How does a small protein hold on to a surface where charged and greasy side chains lie side by side? Covering the greasy ones releases ordered water, but covering a charge carries a cost unless the binder offers it a partner. That is the problem posed by our target, a putative beta-lysine N-acetyltransferase from Methanomicrobiales.

Here is the target: MLRRHAAKKTFPPPGRLPGRRPHRPRRGAHADITTRLGRSLIHHGPYNDRIFLYQLDLADLPGITDRLLELAKDRGYPRIFARIPAPAHDHFVACGYTPGACLPGLFRGKVDGYYMARYTDAPEGNTAGIDDVLAVALEKARKNVADPVLEPGFVDIPIAPGDAPALASIYREVFETYPVPIHDPAYLAQEMQGSLRCFCVLDPGGRIAAVAAAEVDAHAGFAEMTGFATVPDYRGRGFAGYLLQRMEEEMRSLGVQTVFAVARARSYPANITFARAGYTHAGALAECVNICGSLEDMNIWCRSLTSDEATSPQG

And here is the starting minibinder, 67 residues long: SIILRWISKVLEEVEERYGEEYLEEVDDLFEEMLMWRGDPESHREVQEDFLEYLEEYGFNVEGIEDV

In silico complex, binder last:
């Protein structure tokens, strides 16, 4: 009666995802920009329609929160997000921010980091399916599984800046839109000459099957694991989990102490991948970025790369 | 979770129809479908996709409730 285990079944590629909050960038808008506000780094513009404070310089306190609010009013941004060290936490709360996530030891393995959010209007997020994705990912993380390995004939390599056009082509195939200009080879090449470390899996014919990246802040001792894309014909073969493991080894070799990821809350593959890799769910940010024409809620996952020394069973 | 409770019911039905030797296989098929499918619109879509997947693998899904 039952058929034998069959070869991988074919599903149609994911289409437009209903239930997301529509978001249309202003006409004529290009990618948002990274710039300094005081000594701190922010990313803002009409595409994501928000400010994201990525690097707070503590010398900008207390005034930077007033400056962020003034910029948001001037440009009409309804959302401000900030990744901050713990000493700034209470000031941001006093200024109307709410913590969305806590990343233990994010800064140099010693100082906690927080993702903070401030909304003009409280988000009315569509939570349909989001709770299920997180619950399933956490349940799958309880299952004992072998470390990922590549199939025979597949190899992993770093991506050099000279290969930015190939990387951009993969991102264009997988992502219709993205919060940063990931489709632009010049942008990617520039980022790879700085803090971005990119990696891929090659198939036996030498073609890229999957890619991922780490955005390294060597001074702060952390990296964001990001830019995961698997060519549609290669989905479901464990390549994202494999790349994540290999990038963690590279991050350890660079002295990185904490890794984290910001994953679309409705993505089963992304959330399962991080949960299975031993990441802890650190929290969430509603309406955080524009992906594929919709504002996306994001889950934040984190892991200490020194966890063998910091992690003990609780009795 | 609606999905975790539903999967438990599916596994109970599989055990009744086929025996416990298929439970790990069915659970693995569920994960495989989720990793391939990606971004379902709703828990109902997850359920419909999985029942279709099971049927293509040769399982009888008649009478298995969805939400």
């Amino acid at each position: 009666m039952l058929r034998r285990h069959a070869a991988k079944k074919t599903f149609p590629p994911p289409g437009r995802l209903p239930g997301r909050r529509p978001h249309r960038p202003r006409r004529g808008a290009h990618a948002d920009i990274t710039t300094r506000l005081g000594r701190s780094l922010i990313h803002h513009g009409p595409y994501n329609d928000r400010i994201f404070l990525y690097q707070l310089d503590l010398a900008d306190l207390p005034g930077i929160t007033d400056r962020l609010l003034e910029l948001a009013k001037d440009r009409g941004y309804p959302r401000i997000f900030a990744r901050i060290p713990a000493p700034a936490h209470d000031h941001f709360v006093a200024c109307g921010y709410t913590p969305g996530a806590c990343l233990p030891g994010l800064f140099r393995g010693k100082v906690d980091g927080y993702y903070m959010a401030r909304y003009t209007d409280a988000p009315e997020g569509n939570t349909a399916g989001i709770d299920d994705v997180l619950a399933v990912a956490l349940e799958k993380a309880r299952k004992n599984v072998a470390d990922p390995v590549l199939e025979p004939g597949f190899v992993d390599i770093p991506i050099a800046p000279g290969d930015a056009p190939a990387l951009a082509s993969i991102y264009r195939e997988v992502f219709e839109t993205y919060p940063v200009p990931i489709h632009d080879p010049a942008y990617l090449a520039q980022e790879m000459q700085g803090s971005l470390r990119c990696f891929c899996v090659l198939d036996p014919g030498g073609r890229i099957a999957a890619v991922a990246a780490a955005e390294v802040d060597a001074h702060a001792g952390f990296a964001e694991m990001t830019g995961f894309a698997t060519v549609p014909d290669y989905r479901g073969r464990g390549f994202a989990g494999y790349l994540l493991q290999r990038m963690e080894e590279e991050m350890r070799s660079l002295g990185v102490q904490t890794v984290f990821a910001v994953a679309r809350a409705r993505s089963y593959p992304a959330n399962i991948t991080f949960a299975r890799a031993g990441y802890t769910h650190a929290g969430a940010l509603a309406e955080c970025v524009n992906i594929c024409g919709s504002l996306e809620d994001m889950n934040i996952w984190c892991r200490s790369l020194t966890s063998d020394e910091a992690t003990s069973p609780q009795g | 979770s609606i999905i975790l409770r539903w999967i438990s019911k599916v596994l109970e039905e599989v055990e009744e129809r086929y025996g416990e030797e298929y439970l790990e296989e069915v659970d693995d098929l569920f994960e495989e479908m989720l990793m391939w499918r990606g971004d379902p619109e709703s828990h109902r879509e997850v359920q419909e996709d999985f029942l279709e997947y099971l049927e293509e693998y040769g399982f009888n899904v008649e009478g298995i409730e969805d939400v």

Every structure and every effect on binding here is computed, not measured.

At the start, the binder's first helix meets target Asp132 and Val136, its second runs from target Lys140 and Lys143 toward Tyr268 and Ile272, and the following loop reaches target Arg264. Each design is made from, and compared with, the best so far, which we'll call the template.

## Position 22

We begin with Tyr22Val, in the second helix, and it is a large predicted loss. The tyrosine only grazes target Leu2, yet with valine the binder can't be placed reliably. So faint a contact hardly explains that, though a beta-branched residue may suit the helix poorly.

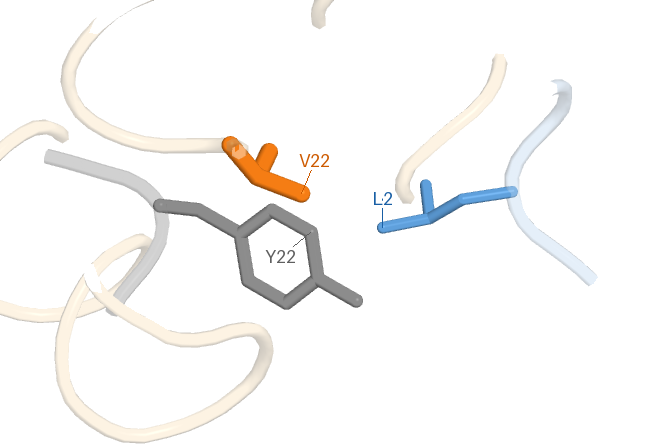
Tyr22Val is overlaid on the earlier pose near target Leu2, with the old side chain gray, the new one orange and the target blue. Here and below, any dashes link polar atoms that lie close in one sampled model; only those that persist from model to model count as bonds in the text.

## Position 30

Phe30Asp, in the same helix, is computed to be strongly unfavorable. Phenylalanine just brushes target Lys140, and you might expect aspartate to pair with that lysine, but no dependable complex emerges. Perhaps the ring supports the binder's own fold.

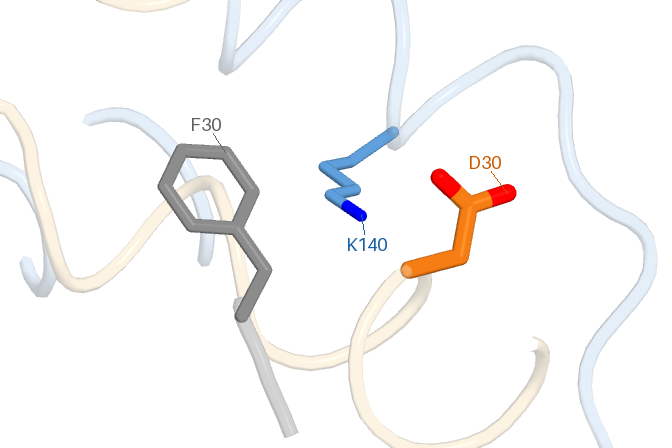
Phe30Asp is laid onto the earlier pose beside target Lys140.

## Positions 31 and 36

Glu31Ala/Trp36Gln gives a predicted gain and becomes the template. Alanine gives up glutamate's salt bridge to target Arg276 but still rests against Lys140. Further along the second helix, tryptophan lies against target Phe11 and Arg235, whereas glutamine only skims Arg235 and Gly236. The binder shifts, which may matter more than these thinner contacts, and we can't credit either replacement alone.

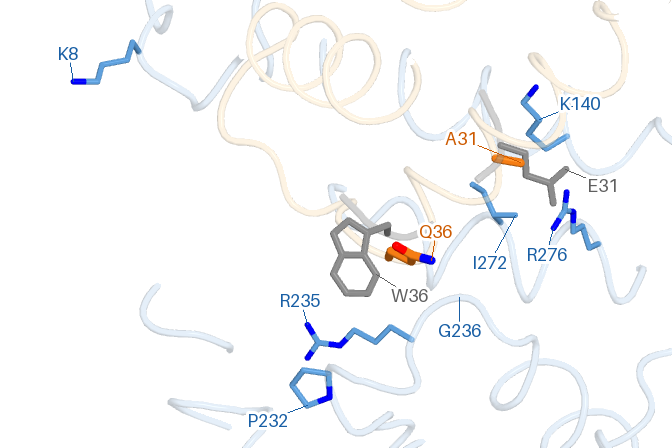
Glu31Ala/Trp36Gln is shown with target residues including Lys140, Arg235, Gly236 and Arg276.

## Position 44

Arg44Gln, in the third helix, leaves predicted binding about the same. Neither side chain keeps in touch with the target, so this charge seems dispensable. The template stays.

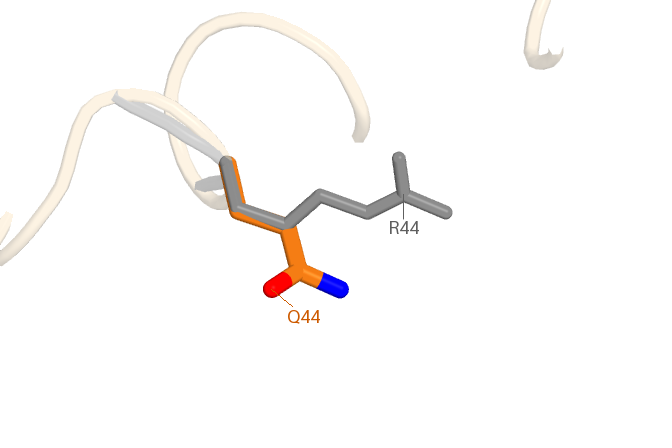
Arg44Gln is shown with the old binder laid onto the new pose and no target residue close enough to draw.

## Positions 6, 24 and 57

Trp6Phe/Glu24Asp/Tyr57Lys, with one replacement in each helix, is a better predicted binder, and we carry all three forward. Positions 6 and 57 have no lasting target contact in either the template or the new design. Shortening Glu24 removes its salt bridge to target Lys143, while the binder moves and its Asp27 gains a backbone hydrogen bond to target Lys140. That resettling may help, but we can't tell which replacement is responsible.

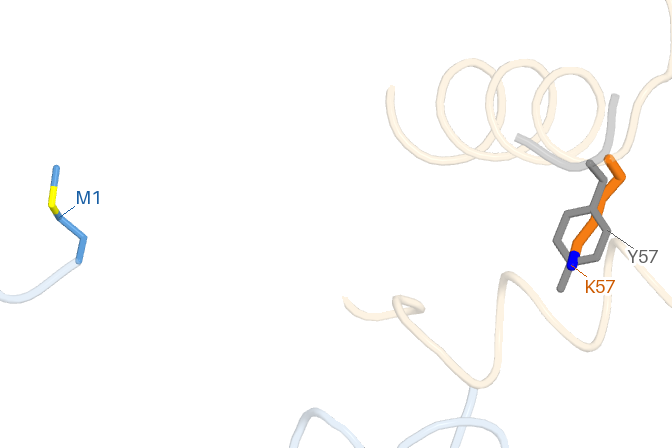
Tyr57Lys appears near target Met1.

## Position 36

Gln36Glu is computed to be roughly neutral and isn't kept. Both side chains only graze target Arg235 and Gly236, and the added negative charge forms no salt bridge with the arginine.

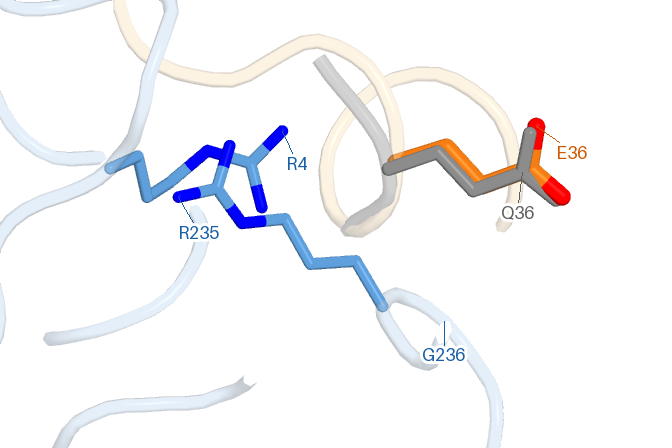
Gln36Glu is drawn with target Arg4, Arg235 and Gly236.

## Positions 2, 27 and 34

With Ile2Asn/Asp27Leu/Leu34Val we get a much poorer predicted binder. In the template, Ile2 makes a backbone hydrogen bond to target Asp132, Asp27 pairs with target Lys140 and Lys143, and Leu34 lies against target Tyr268 and Ile272. The new design finds no convincing pose. Leucine can't form salt bridges and valine has less reach than leucine, so either could contribute, as could the replacement in the first helix.

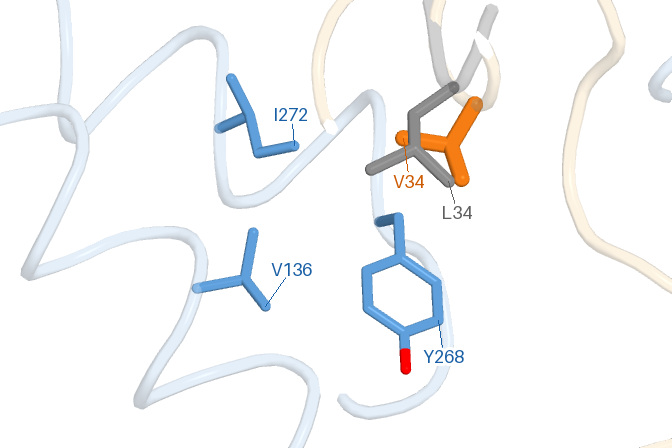
Leu34Val is seen among target Val136, Tyr268 and Ile272.

## Position 39

Asp39Thr, in the loop after the second helix, is a predicted loss. Aspartate forms salt bridges with target Arg264 and Arg266, while threonine merely leans on Arg266. The likely cost is the negative charge that these arginines had as a partner.

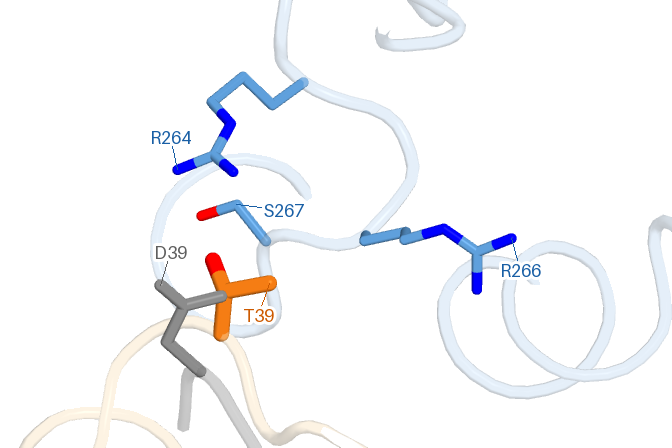
Asp39Thr is shown with target Arg264, Arg266 and Ser267.

## Position 41

In the same loop, Glu41Ser makes little predicted difference, so the template stands. Glutamate's glancing contacts with target Arg20 and Arg266 disappear with serine. Simply having an acid near arginines appears to be worth little.

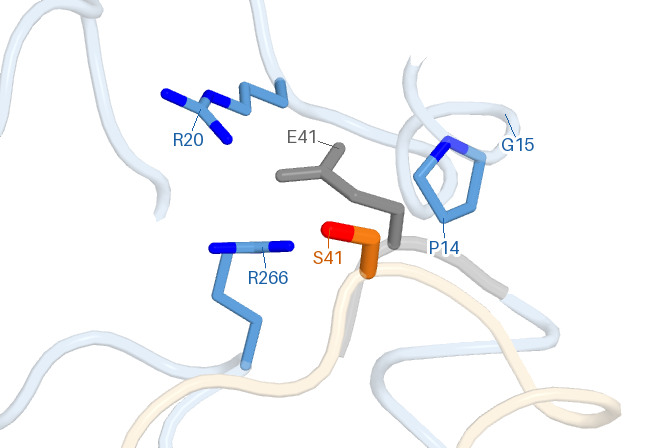
Glu41Ser appears with target Pro14, Gly15, Arg20 and Arg266.

## Positions 1, 27 and 34

Ser1Lys/Asp27Gln/Leu34Trp is computed to be unfavorable. Position 1 loses its hydrogen bond to target Asp132, and the binder adopts a different pose. Gln27 leaves the target's lysines to hydrogen-bond with its Asp57 and the backbone of Leu58, and Trp34 meets target Pro87 instead of Tyr268 and Ile272. Disturbing several anchors together probably makes the original site less attractive.

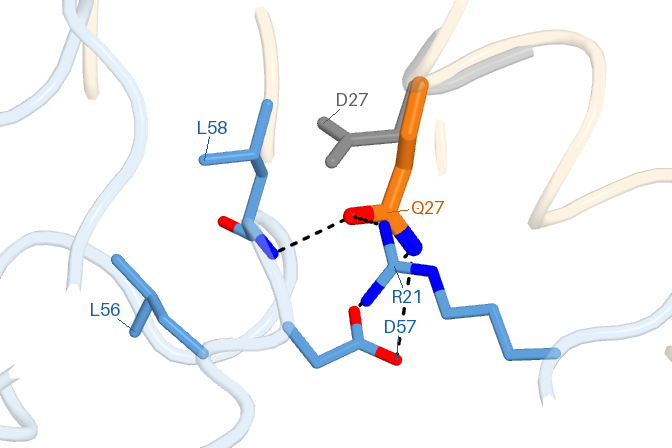
Asp27Gln is shown near target Arg21, Leu56, Asp57 and Leu58, with the old binder laid onto the new pose.

## Positions 27, 31 and 34

Asp27Glu/Ala31Leu/Leu34Ser brings a large predicted loss. These positions line one face of the second helix, meeting target Lys140, Lys143, Tyr268 and Ile272 in the template; afterward, no reliable pose remains. Glutamate keeps the charge but changes its reach, leucine adds bulk, and serine removes a hydrophobic contact. This design alone can't separate those effects.

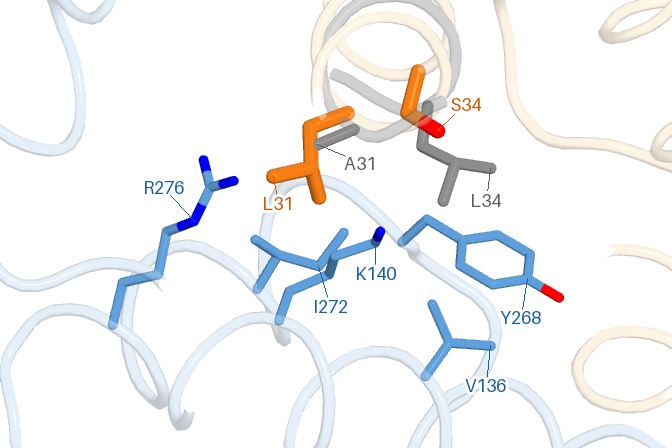
Ala31Leu and Leu34Ser are overlaid on the earlier pose, by target Lys140, Tyr268, Ile272 and Arg276.

## Position 40

Pro40Asp makes a poorer predicted binder. The loop's proline sits against target Tyr268, but aspartate scarcely reaches that ring or target Pro18. The binder shifts, and its Asp27 loses the backbone hydrogen bond to target Lys140. Proline probably supplies both a nonpolar surface and a stiffer loop.

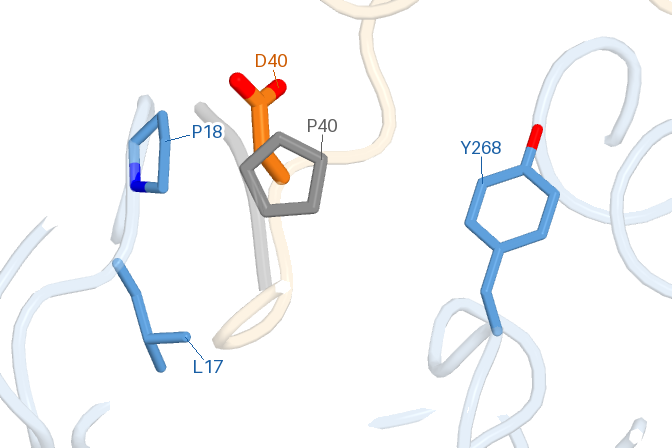
Pro40Asp is drawn with target Leu17, Pro18 and Tyr268.

## Leucine at position 31

Ala31Leu on its own is computed to be favorable, giving us a new template. Leucine keeps alanine's contact with target Lys140 and extends to Ile272, while binder His43 comes to rest on target Ala128. The larger side chain plausibly fills a hydrophobic gap. This also suggests that the earlier triple suffered from Asp27Glu, Leu34Ser or the combination.

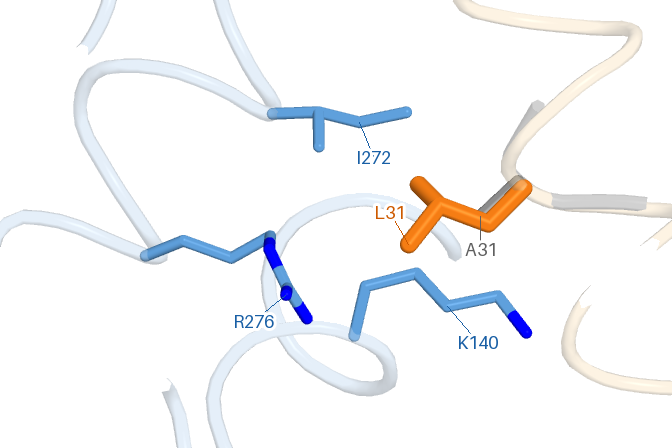
Ala31Leu is seen with target Lys140, Ile272 and Arg276.

## Arginine at position 31

For Leu31Arg, the prediction is a large loss. Where leucine nestles against target Lys140 and Ile272, arginine leaves the binder without a trustworthy pose. Repulsion from target Lys140, Lys143 and Arg276 is a likely reason, along with lost hydrophobic packing.

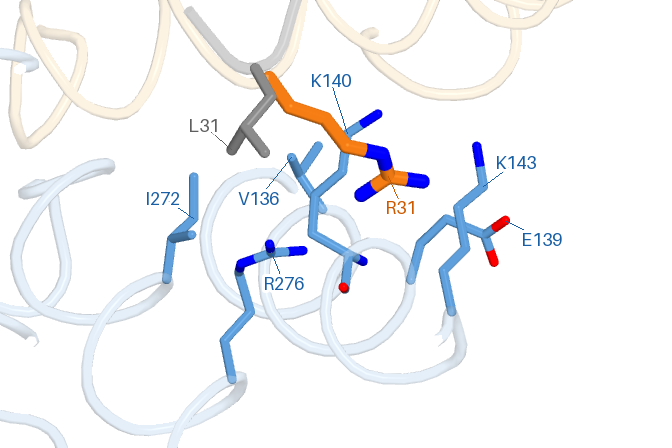
Leu31Arg is laid onto the earlier pose amid target Lys140, Lys143, Ile272 and Arg276.

## Positions 35 and 36

Met35Ser/Gln36Glu is a far poorer predicted binder. Methionine covers target Pro269 and Ile272; serine instead hydrogen-bonds to the backbone of target Gly236, and Glu36 only brushes target Arg235. As the pose shifts, binder Leu34 also loses target Ile272. Because Gln36Glu was neutral on an earlier template, suspicion falls on the loss of methionine's long nonpolar side chain.

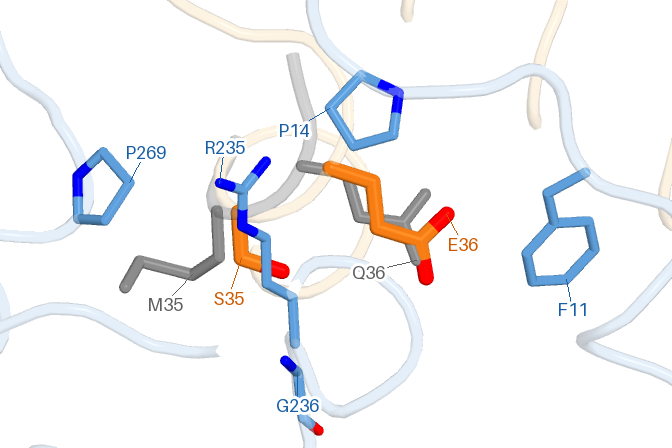
Met35Ser/Gln36Glu is shown near target Arg235, Gly236 and Pro269, with the old binder laid onto the new pose.

## Position 37

Arg37Ile yields a predicted gain, and we keep it. Arginine at this loop position has no stable partner on the target, whereas isoleucine, with a shift in pose, settles against target Tyr268. It seems to extend the nonpolar cover over that aromatic ring.

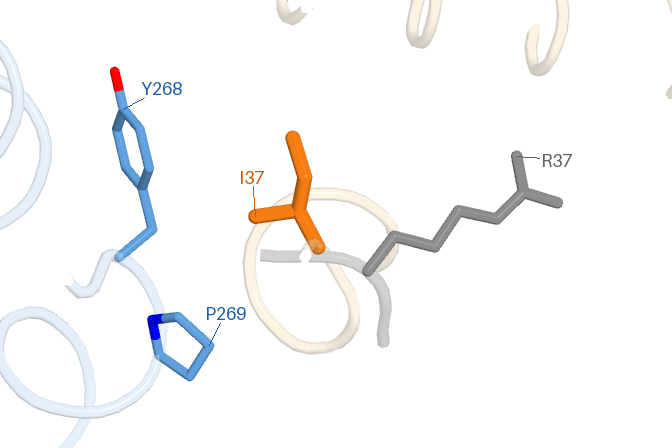
Arg37Ile appears beside target Tyr268 and Pro269.

## Positions 39 and 45

Asp39Tyr/Glu45Asp is computed to be unfavorable. The pose shifts, and tyrosine lies against target Arg264 and Arg266 without aspartate's salt bridges. Position 45, in the third helix, has no steady target contact either way. We can't exclude an effect there, but the result echoes Asp39Thr: packing apparently doesn't make up for the charge.

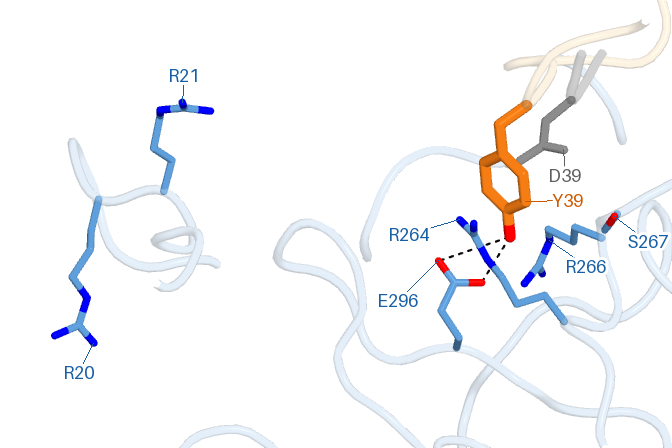
Asp39Tyr is drawn with target residues including Arg264, Arg266 and Ser267.

## What this target wants

The best design overall is the one produced by Arg37Ile. It differs from the start by Trp6Phe/Glu24Asp/Glu31Leu/Trp36Gln/Arg37Ile/Tyr57Lys and is a far better predicted binder, with a confidently modelled interface.

Here is its sequence: SIILRFISKVLEEVEERYGEEYLDEVDDLFLEMLMQIGDPESHREVQEDFLEYLEEKGFNVEGIEDV

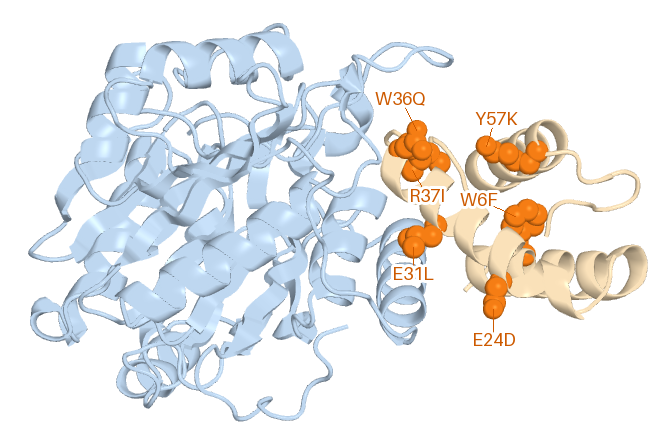
The whole final complex has the target in pale blue and the binder in pale orange, with side chains that differ from the start as orange spheres.

So let's return to our mixed surface. The predictions favor a nonpolar centre, with binder Leu31, Leu34, Met35, Ile37 and Pro40 together covering target Tyr268, Pro269 and Ile272. On either side they favor acids: binder Asp27 for target Lys140 and Lys143, and binder Asp39 for target Arg264 and Arg266. The evidence is most direct at positions 31, 37, 39 and 40, since 27, 34 and 35 change only alongside other positions.

In the modelled complex, the binder's first three residues and His43 also hydrogen-bond to target Asp132, while its Ile3 and Leu4 lie against target Val136, though no design tests these contacts singly.

The predictions argue against a positive charge at binder position 31, an uncharged residue at 39, and small polar side chains in the nonpolar centre. They also favor keeping the binder's aromatic Tyr22 and Phe30, however little these seem to touch the target at the start.